# A minibinder against a sulfatase-modifying factor enzyme-like domain

The surface this binder covered was made mostly of loops, with a short stretch of strand alongside, and it mixed exposed aromatic rings with polar side chains and backbone groups. It belonged to a sulfatase-modifying factor enzyme-like domain-containing protein from Planctomycetia. All structures here were predicted, and every statement about binding came from computation on them, not from experiment.

Target sequence: MGLQSDNRASSTRQRTNEHDGSLLIFIPGGEFTMGSEAYSDERPTHRVQVNSFWIGRTEITNAMYRRFQLETNHRPSDFLNDKLYNGDDQPVVGVDFADASAYCDWAGGRLPTEAEWEYAARGDDGRTYAWGNEEPNHDRAVYGLVYGKGGKAAPVGTTPGDVSPFGVMDMAGNVLEWCADWAAAYDRDSGPPQRNPRGAAQGTHRIMRGGCWVYQANSLRTTARFFTVPHQKVSFGGFRLVVDA

Starting binder, 94 residues: MIELKKAKKLVEEKAKELEKEFPDFSSSVQVVFTPDGKSVVPLIPQEQKGSKNVLMAMEQLYENVNEEEFEEKLEKAIEDVRETLKLQEKLRKR

The two are predicted to dock like this:
């Protein structure tokens, strides 16, 4: 009987972001195959190279967002007063793209690109889910909960199986996460790897990634793409921080 | 403040219109009134024929709206969903 050594995630480079107190994981730059051949909006697969970057170990919490609000006088999240969603260690939800961008600017960083998000969740081995290829279960992701019957995001970092190959947590389920990119079809170019792609120059909808507590298991795949209008605010959508290395 | 039964009927009618326009789209529709006078209107995607991609659901939070305000906000939200469904169709291949 072989034993997987899962403790190696604890040797991952980490630091505290002094601007907001969030814990950041270092992602070494690399090359990977982005996308999936299984679903039309994930096609075509293509080679991407990303530079090194720091990414939040978890989504941004209500406690972190509250500090941002106090220091900048920014508007509150839509669910500040809703006890289902306003716990200190739950992801902040009910924030639109502009809110998330403003937080990240204040925190000394930015939203991830779609490519950075997928690389952080997936690494370079083509895995289906952040943890690998085994089917989801509720130790691996927060998903499949019922809206209006107590469904909500879990506190960040408390789902023990939801760990990417780099040690990034909550990349499957919990809340959808804003990315910087406008939604567009992937290029069909089979040339050299795209270097640090940032998406289309303009668009109407912003990318979100990761699935969420109200979606089903199929949404948890590292390659699943979501998008909505930039002003959308939902109880199952939040974000995480990236800082340039 | 719009009555709950009226709000539910309006949302259900709009959701049915979207489902006719986009046959692969199906949603769970609710209206929830909170104790602090807000209303929440989630449109949570259901199983979609021929695709396992999940369309981003809409959820709207309305504070202390009367019937006219609710209808105006609902129309704007439904248009956002329609635009999202159109983009999804453009990005899909069959």
């Amino acid at each position: 009987m072989g034993l997987q050594s899962d403790n190696r995630a604890s040797s991952t480079r980490q630091r505290t972001n002094e601007h907001d107190g969030s814990l950041l994981i270092f992602i070494p730059g690399g090359e990977f195959t982005m996308g999936s051949e299984a679903y039309s909006d994930e096609r075509p697969t293509h080679r991407v190279q990303v530079n090194s970057f720091w990414i939040g170990r978890t989504e941004i919490t209500n406690a972190m967002y509250r500090r941002f609000q106090l220091e900048t006088n920014h508007r509150p999240s839509d669910f500040l007063n809703d006890k289902l969603y306003n716990g200190d260690d739950q992801p902040v939800v009910g924030v639109d793209f502009a809110d998330a961008s403003a937080y990240c600017d204040w925190a000394g960083g930015r939203l991830p690109t779609e490519a950075e998000w997928e690389y952080a969740a997936r690494g370079d081995d083509g895995r289906t889910y952040a943890w690998g290829n085994e089917e989801p279960n509720h130790d691996r992701a927060v998903y499949g909960l019922v809206y209006g019957k107590g469904g909500k995001a879990a506190p960040v970092g408390t789902t023990p199986g939801d760990v990417s190959p780099f040690g990034v947590m909550d990349m499957a389920g919990n809340v959808l996460e804003w990315c910087a990119d406008w939604a567009a079809a992937y290029d069909r170019d089979s040339g050299p790897p795209q270097r640090n792609p940032r998406g289309a120059a303009q668009g109407t909808h912003r990318i979100m990634r990761g699935g969420c507590w109200v979606y089903q298991a199929n949404s948890l795949r590292t390659t699943a793409r979501f998008f909505t209008v930039p002003h959308q605010k939902v109880s199952f959508g939040g974000f995480r921080l990236v800082v340039d290395a | 403040m719009i009555e709950l039964k009226k709000a539910k009927k309006l949302v259900e009618e709009k959701a049915k219109e979207l489902e006719k326009e986009f046959p692969d789209f199906s949603s769970s529709v609710q209206v929830v009134f909170t104790p602090d006078g807000k209303s929440v209107v989630p449109l949570i995607p259901q199983e979609q024929k021929g695709s396992k991609n999940v369309l981003m659901a809409m959820e709207q939070l309305y504070e202390n709206v009367n019937e006219e305000e609710f209808e105006e906000k609902l129309e704007k939200a439904i248009e956002d969903v329609r635009e999202t469904l159109k983009l999804q169709e453009k990005l899909r291949k069959r």

In the starting model, the binder's strands lay against target Tyr147 and Phe236, a binder loop ran past target Tyr215, and the binder's second helix crossed target His205, Phe227 and His231. Each trial made one or more swaps in the incumbent, the best design so far, and was compared with it.

## Trial 1: serine 27 to glycine

Binder Ser27, in the first strand, had no steady contact with the target. The swap was expected to reduce affinity, and the starting design stayed. Glycine made no steady contact either, but the binder took a different pose. Its flexibility may have loosened the strand, though the contacts did not explain the result.

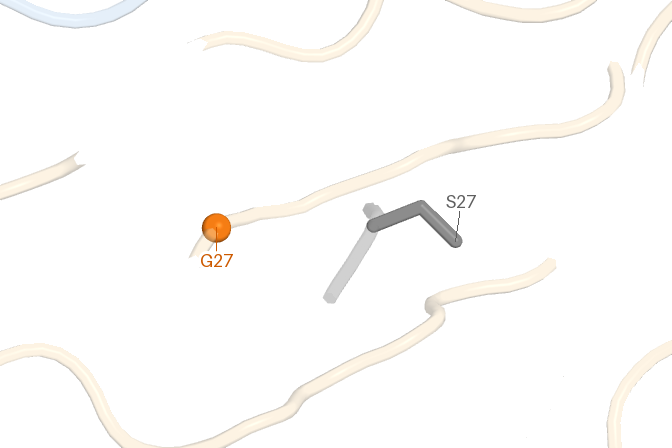
Serine 27 to glycine, with the old binder laid onto the new pose; close-ups show old side chains in gray, new ones in orange and target residues in blue, though none is near enough here. Here and below, any dashes link polar atoms that lie close in one sampled model; a bond that most other predictions lack is treated as absent in the text.

## Trial 2: glutamate 83 to lysine and leucine 87 to tryptophan

In the binder's second helix, Glu83 only grazed target His205, while Leu87 rested on His205 and Phe227. Together the swaps were expected to reduce affinity, and neither was kept. Lys83 still just brushed His205. Trp87 kept Phe227 but traded His205 for Ala183 and Ala184. The large ring may have fitted poorly, although the charge reversal could also have mattered.

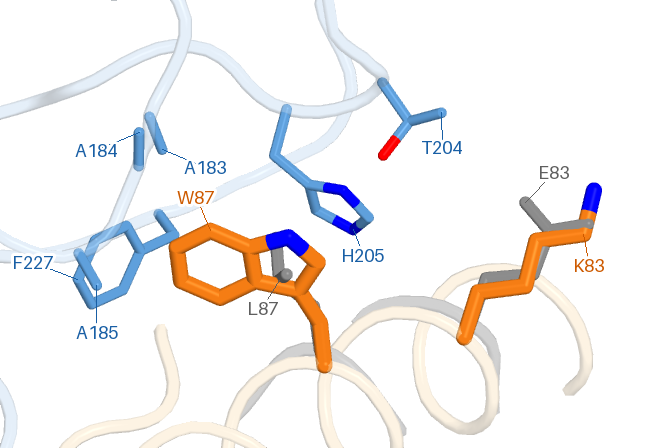
Glutamate 83 to lysine and leucine 87 to tryptophan, with target Ala183, Ala184, His205 and Phe227.

## Trial 3: leucine 43 to histidine

Binder Leu43, in the second strand, touched nothing on the target consistently. This swap was expected to enhance affinity greatly, and it gave a new incumbent.

His43 packed against target Tyr147 and Phe236, probably because a flat ring suited these aromatic neighbors. Elsewhere, binder Pro35 reached target Asp82, binder Leu61 added Phe79, and binder Asn53 replaced Lys52 against target Tyr39. The benefit therefore seemed to extend beyond the histidine itself.

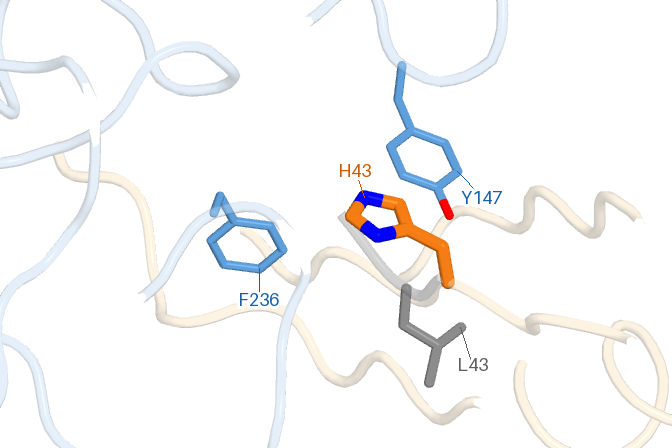
Leucine 43 to histidine, with target Tyr147 and Phe236.

## Trial 4: glutamine 30 to lysine

In the incumbent, Gln30 of the first strand lay against target Tyr147. A large reduction in affinity was expected from the swap. Lys30 found no steady partner, binder His43 lost both aromatic contacts, and binder Pro35 left Asp82. The neutral amide may have supported packing around Tyr147 in a way that a longer, charged side chain could not.

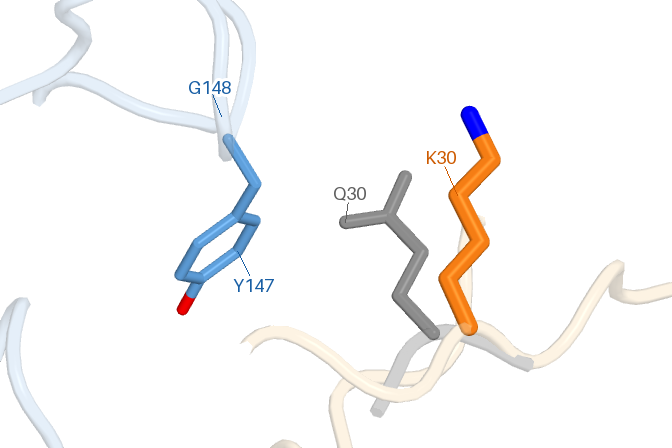
Glutamine 30 to lysine, with target Tyr147 and Gly148.

## Trial 5: valine 32 to isoleucine and leucine 61 to methionine

Binder Val32, in the first strand, touched target Tyr147, and Leu61, in the fourth, sat on Asp78 and Phe79. The pair was expected to reduce affinity sharply. Ile32 retained Tyr147, but Met61 held no steady contact and the pose shifted. New hydrogen bonds from the second helix to target His205 and His231 came with losses at Asp82, Phe236 and Tyr39. This trial alone could not separate the swaps.

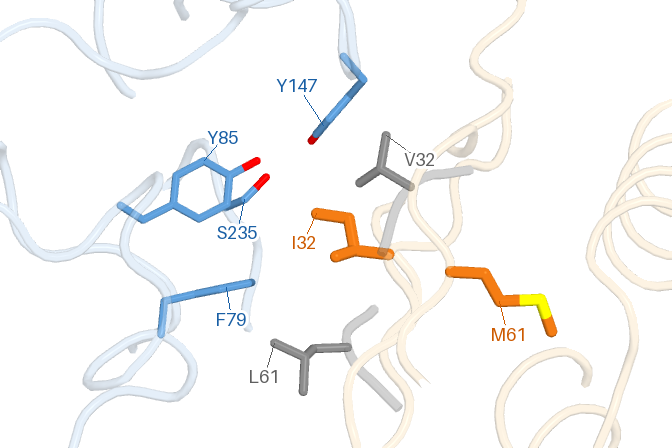
Valine 32 to isoleucine and leucine 61 to methionine, with the old binder laid onto the new pose near target Phe79, Tyr85, Tyr147 and Ser235.

## Trial 6: proline 35 to threonine

Pro35, in a binder loop, rested against target Asp82. Threonine was expected to reduce affinity substantially. It made no steady contact, binder Gln30 and His43 came off Tyr147, and binder Asn53 came off Tyr39. Proline restricts its own backbone, so it may have held the loop in a shape that supported the neighboring strands.

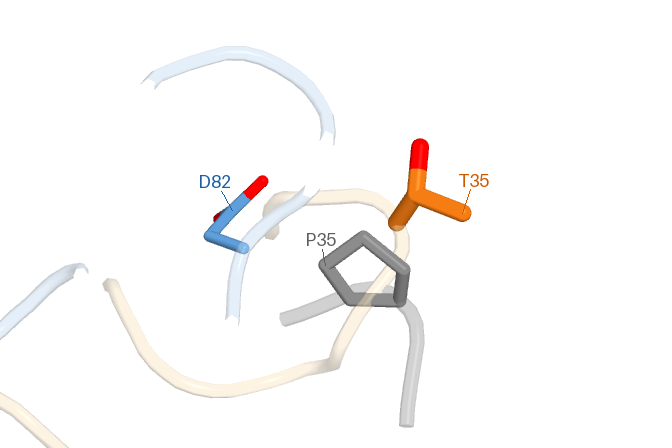
Proline 35 to threonine, with target Asp82.

## Trial 7: leucine 61 to methionine

Binder Leu61, the partner of target Asp78 and Phe79, was now swapped by itself. That was enough for an expected large reduction in affinity. Met61 again lacked a steady partner, and binder Val54 and Leu55 lost their hold on target Tyr215. Leucine's branched shape probably fitted better than the flexible methionine, and this swap could have accounted for trial 5.

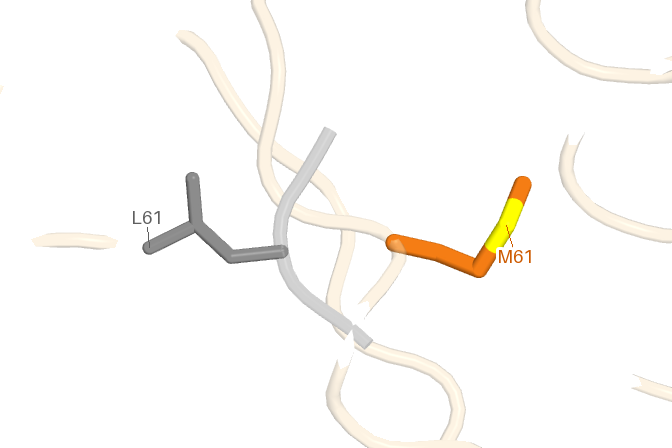
Leucine 61 to methionine, with the old binder laid onto the new pose and no target residue near enough to draw.

## Trial 8: valine 32 to isoleucine and proline 35 to threonine

Binder Val32 touched target Tyr147, and Pro35 touched Asp82. Affinity was expected to fall steeply with both swapped. Ile32 stayed on Tyr147, Thr35 had no steady contact, and binder His43 and Met56 both lost Phe236. Since the threonine had been costly alone, the isoleucine evidently did not rescue it, but its own effect remained unknown.

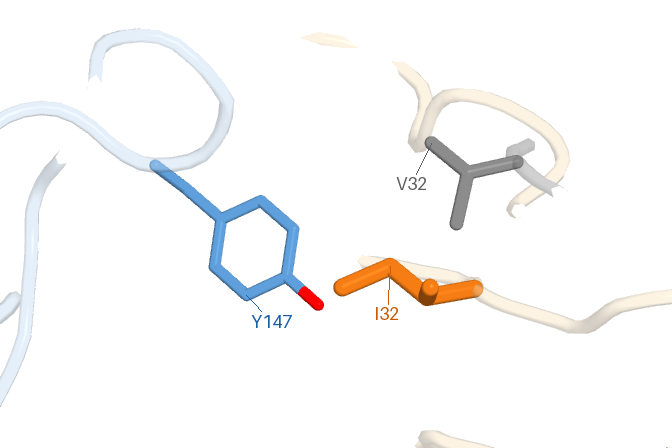
Valine 32 to isoleucine, with target Tyr147.

## Trial 9: glutamate 83 to glutamine and threonine 84 to isoleucine

On the second helix, binder Glu83 skimmed target His205, while Thr84 hydrogen-bonded to it and packed against both it and Phe227. The combination was expected to reduce affinity severely. The binder could not be placed with confidence, so no new contacts could be trusted. Losing the threonine hydroxyl was a plausible cause, though neither swap was tried alone.

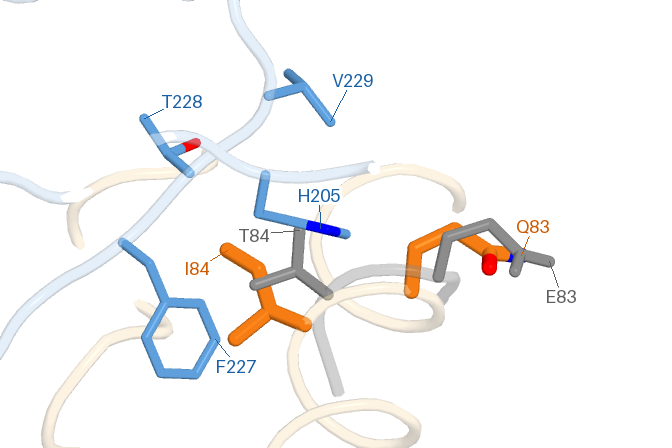
Glutamate 83 to glutamine and threonine 84 to isoleucine, with target His205, Phe227, Thr228 and Val229.

## Trial 10: glutamate 59 to proline

Binder Glu59, in the fourth strand, packed against target Tyr147, Val234, Ser235 and Phe236. Its side chain hydrogen-bonded to Tyr147 and Ser235, and its backbone to Gln232. The expected result was a large reduction in affinity. Pro59 merely leaned on Gln232, and binder Gln30 lost Tyr147 while His43 lost Phe236. Proline has neither a carboxylate nor a backbone amide hydrogen, which probably explained the missing bonds. Gains elsewhere, including a contact with target Tyr39, did not compensate.

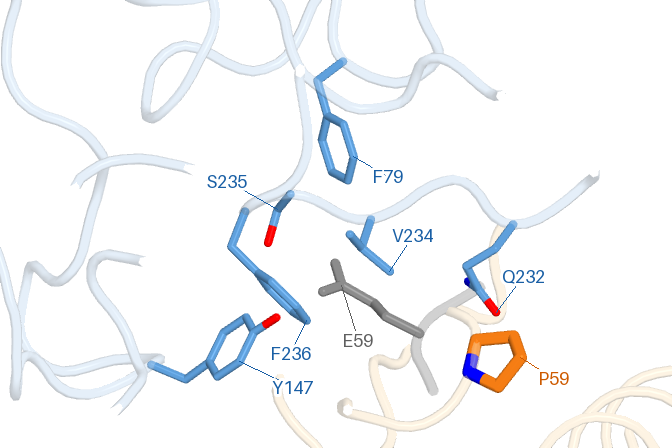
Glutamate 59 to proline, with target Tyr147, Gln232, Val234, Ser235 and Phe236.

## Trial 11: aspartate 36 to serine

Binder Asp36, next to Pro35 in the loop, had no lasting target contact. Serine was expected to reduce affinity markedly. It found no partner either, yet the pose shifted and contacts with target Asp82, Tyr39 and Leu176 were lost. The aspartate may have helped shape the loop, an indirect role that the contacts could not confirm.

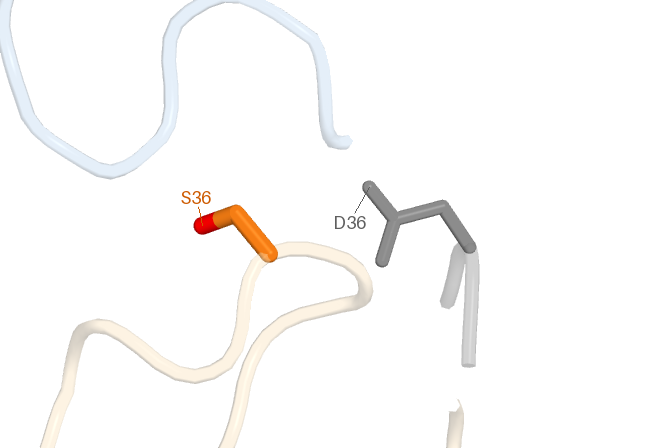
Aspartate 36 to serine, with the old binder laid onto the new pose and no target residue near enough to draw.

## Trial 12: valine 54 to proline and lysine 76 to glutamate

Val54, in a binder loop, lay against target Tyr215. Lys76, in the second helix, had no steady contact in the incumbent. These swaps were expected to enhance affinity, and both joined His43 in the new incumbent.

Pro54 packed against target Asn218, Ser219 and Phe226, and its neighbor Asn53 gained a hydrogen bond to target Asp41. Glu76 made no steady contact. Proline may have fixed the loop in a favorable shape, but a contribution from the charge reversal could not be excluded.

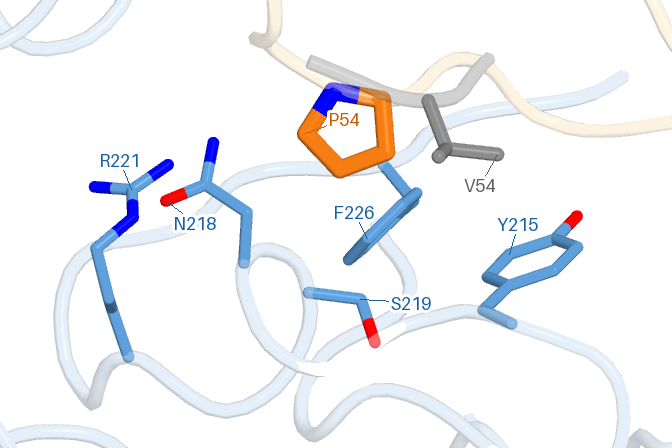
Valine 54 to proline, with target Tyr215, Asn218, Ser219, Arg221 and Phe226.

## Trial 13: proline 35 to methionine

Binder Pro35 still rested on target Asp82. With methionine there, the design was expected to have greatly reduced affinity. Met35 made no steady contact, binder His43 lost Tyr147 and Phe236, and binder Asn53 lost its bond to Asp41. Small polar and long hydrophobic replacements had both fared badly, which pointed to proline's backbone constraint as the likely need.

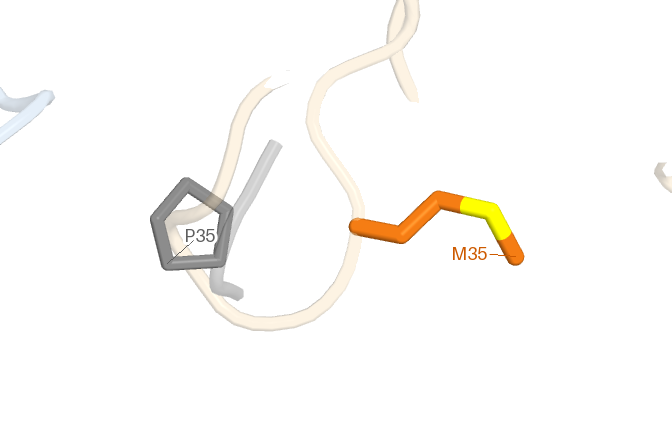
Proline 35 to methionine, with the old binder laid onto the new pose and no target residue near enough to draw.

## Trial 14: aspartate 80 to glutamate

Binder Asp80, in the second helix, touched target Val229 and hydrogen-bonded to His231. Lengthening it was expected to reduce affinity considerably. Glu80 kept the bond and packed on His231, but lost Val229. The shorter reach probably fitted better, although so small a change in contacts did not fully explain so large an effect.

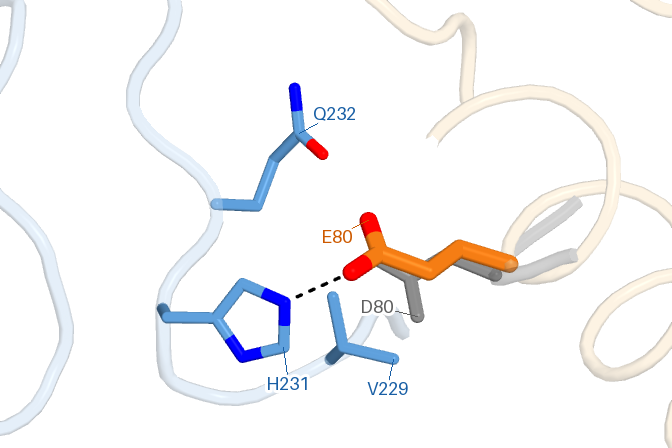
Aspartate 80 to glutamate, with target Val229, His231 and Gln232.

## Trial 15: glutamate 59 to tyrosine and leucine 87 to valine

Binder Glu59 hydrogen-bonded to target Gln232 and Ser235 while packing on Tyr147, Val234 and Phe236. Leu87 sat on target His205 and Phe227. A large drop in affinity was expected for the pair. Val87 kept both partners. Tyr59 packed broadly, even reaching Phe79, but formed no hydrogen bonds, and binder His43 lost Phe236 while Leu61 lost Asp78. As with proline, the missing bonds were a likely cause, though the valine may have contributed.

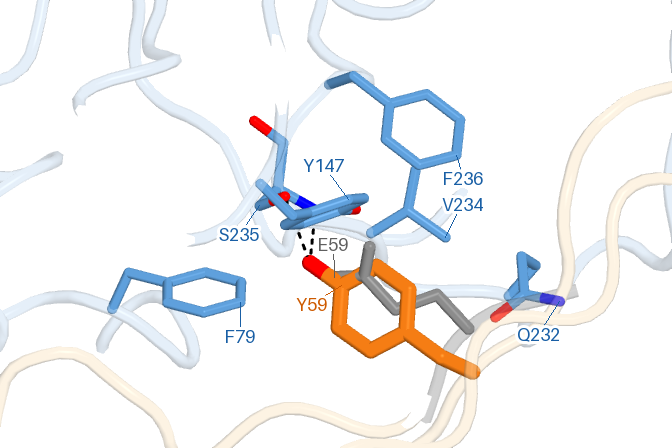
Glutamate 59 to tyrosine, with target Phe79, Tyr147, Val234, Ser235 and Phe236.

## The resulting design

The best design came from trial 12 and carried leucine 43 to histidine, valine 54 to proline and lysine 76 to glutamate. Its interface was predicted with confidence, and it was expected to have much higher affinity than the start.

Final binder: MIELKKAKKLVEEKAKELEKEFPDFSSSVQVVFTPDGKSVVPHIPQEQKGSKNPLMAMEQLYENVNEEEFEEKLEEAIEDVRETLKLQEKLRKR

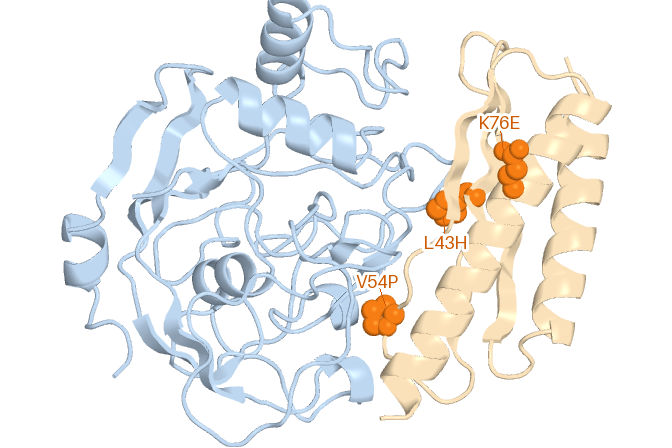
The final complex, with the target in pale blue, the binder in pale orange and side chains that differ from the start as orange spheres.

## What this target wanted from a binder

The predictions favored a close fit around target Tyr147 and Phe236: a histidine ring at binder position 43, glutamine at 30, and glutamate at 59 bonding to target Ser235 and, through its backbone, Gln232. They also favored branched Leu61 against target Phe79, and a short acid, Asp80, beside target Val229 and His231.

Along the helix, the preferred models kept the hydroxyl of binder Thr84 on target His205, with Leu87 and Leu91 on Phe227. In the loops, they favored Pro35 with Asp36, and Pro54 in a design that also carried Glu76. Binder Met56 lay in a hydrophobic patch including target Leu176 and Met208, and Arg92 formed a salt bridge with target Asp41, though neither was varied.

The predictions argued against trading hydrogen bonds for bulk, lengthening side chains that already fitted, or replacing Pro35. They also warned against treating residues without target contacts as free to change, since swaps at binder Ser27 and Asp36 each moved the pose and lowered the expected affinity.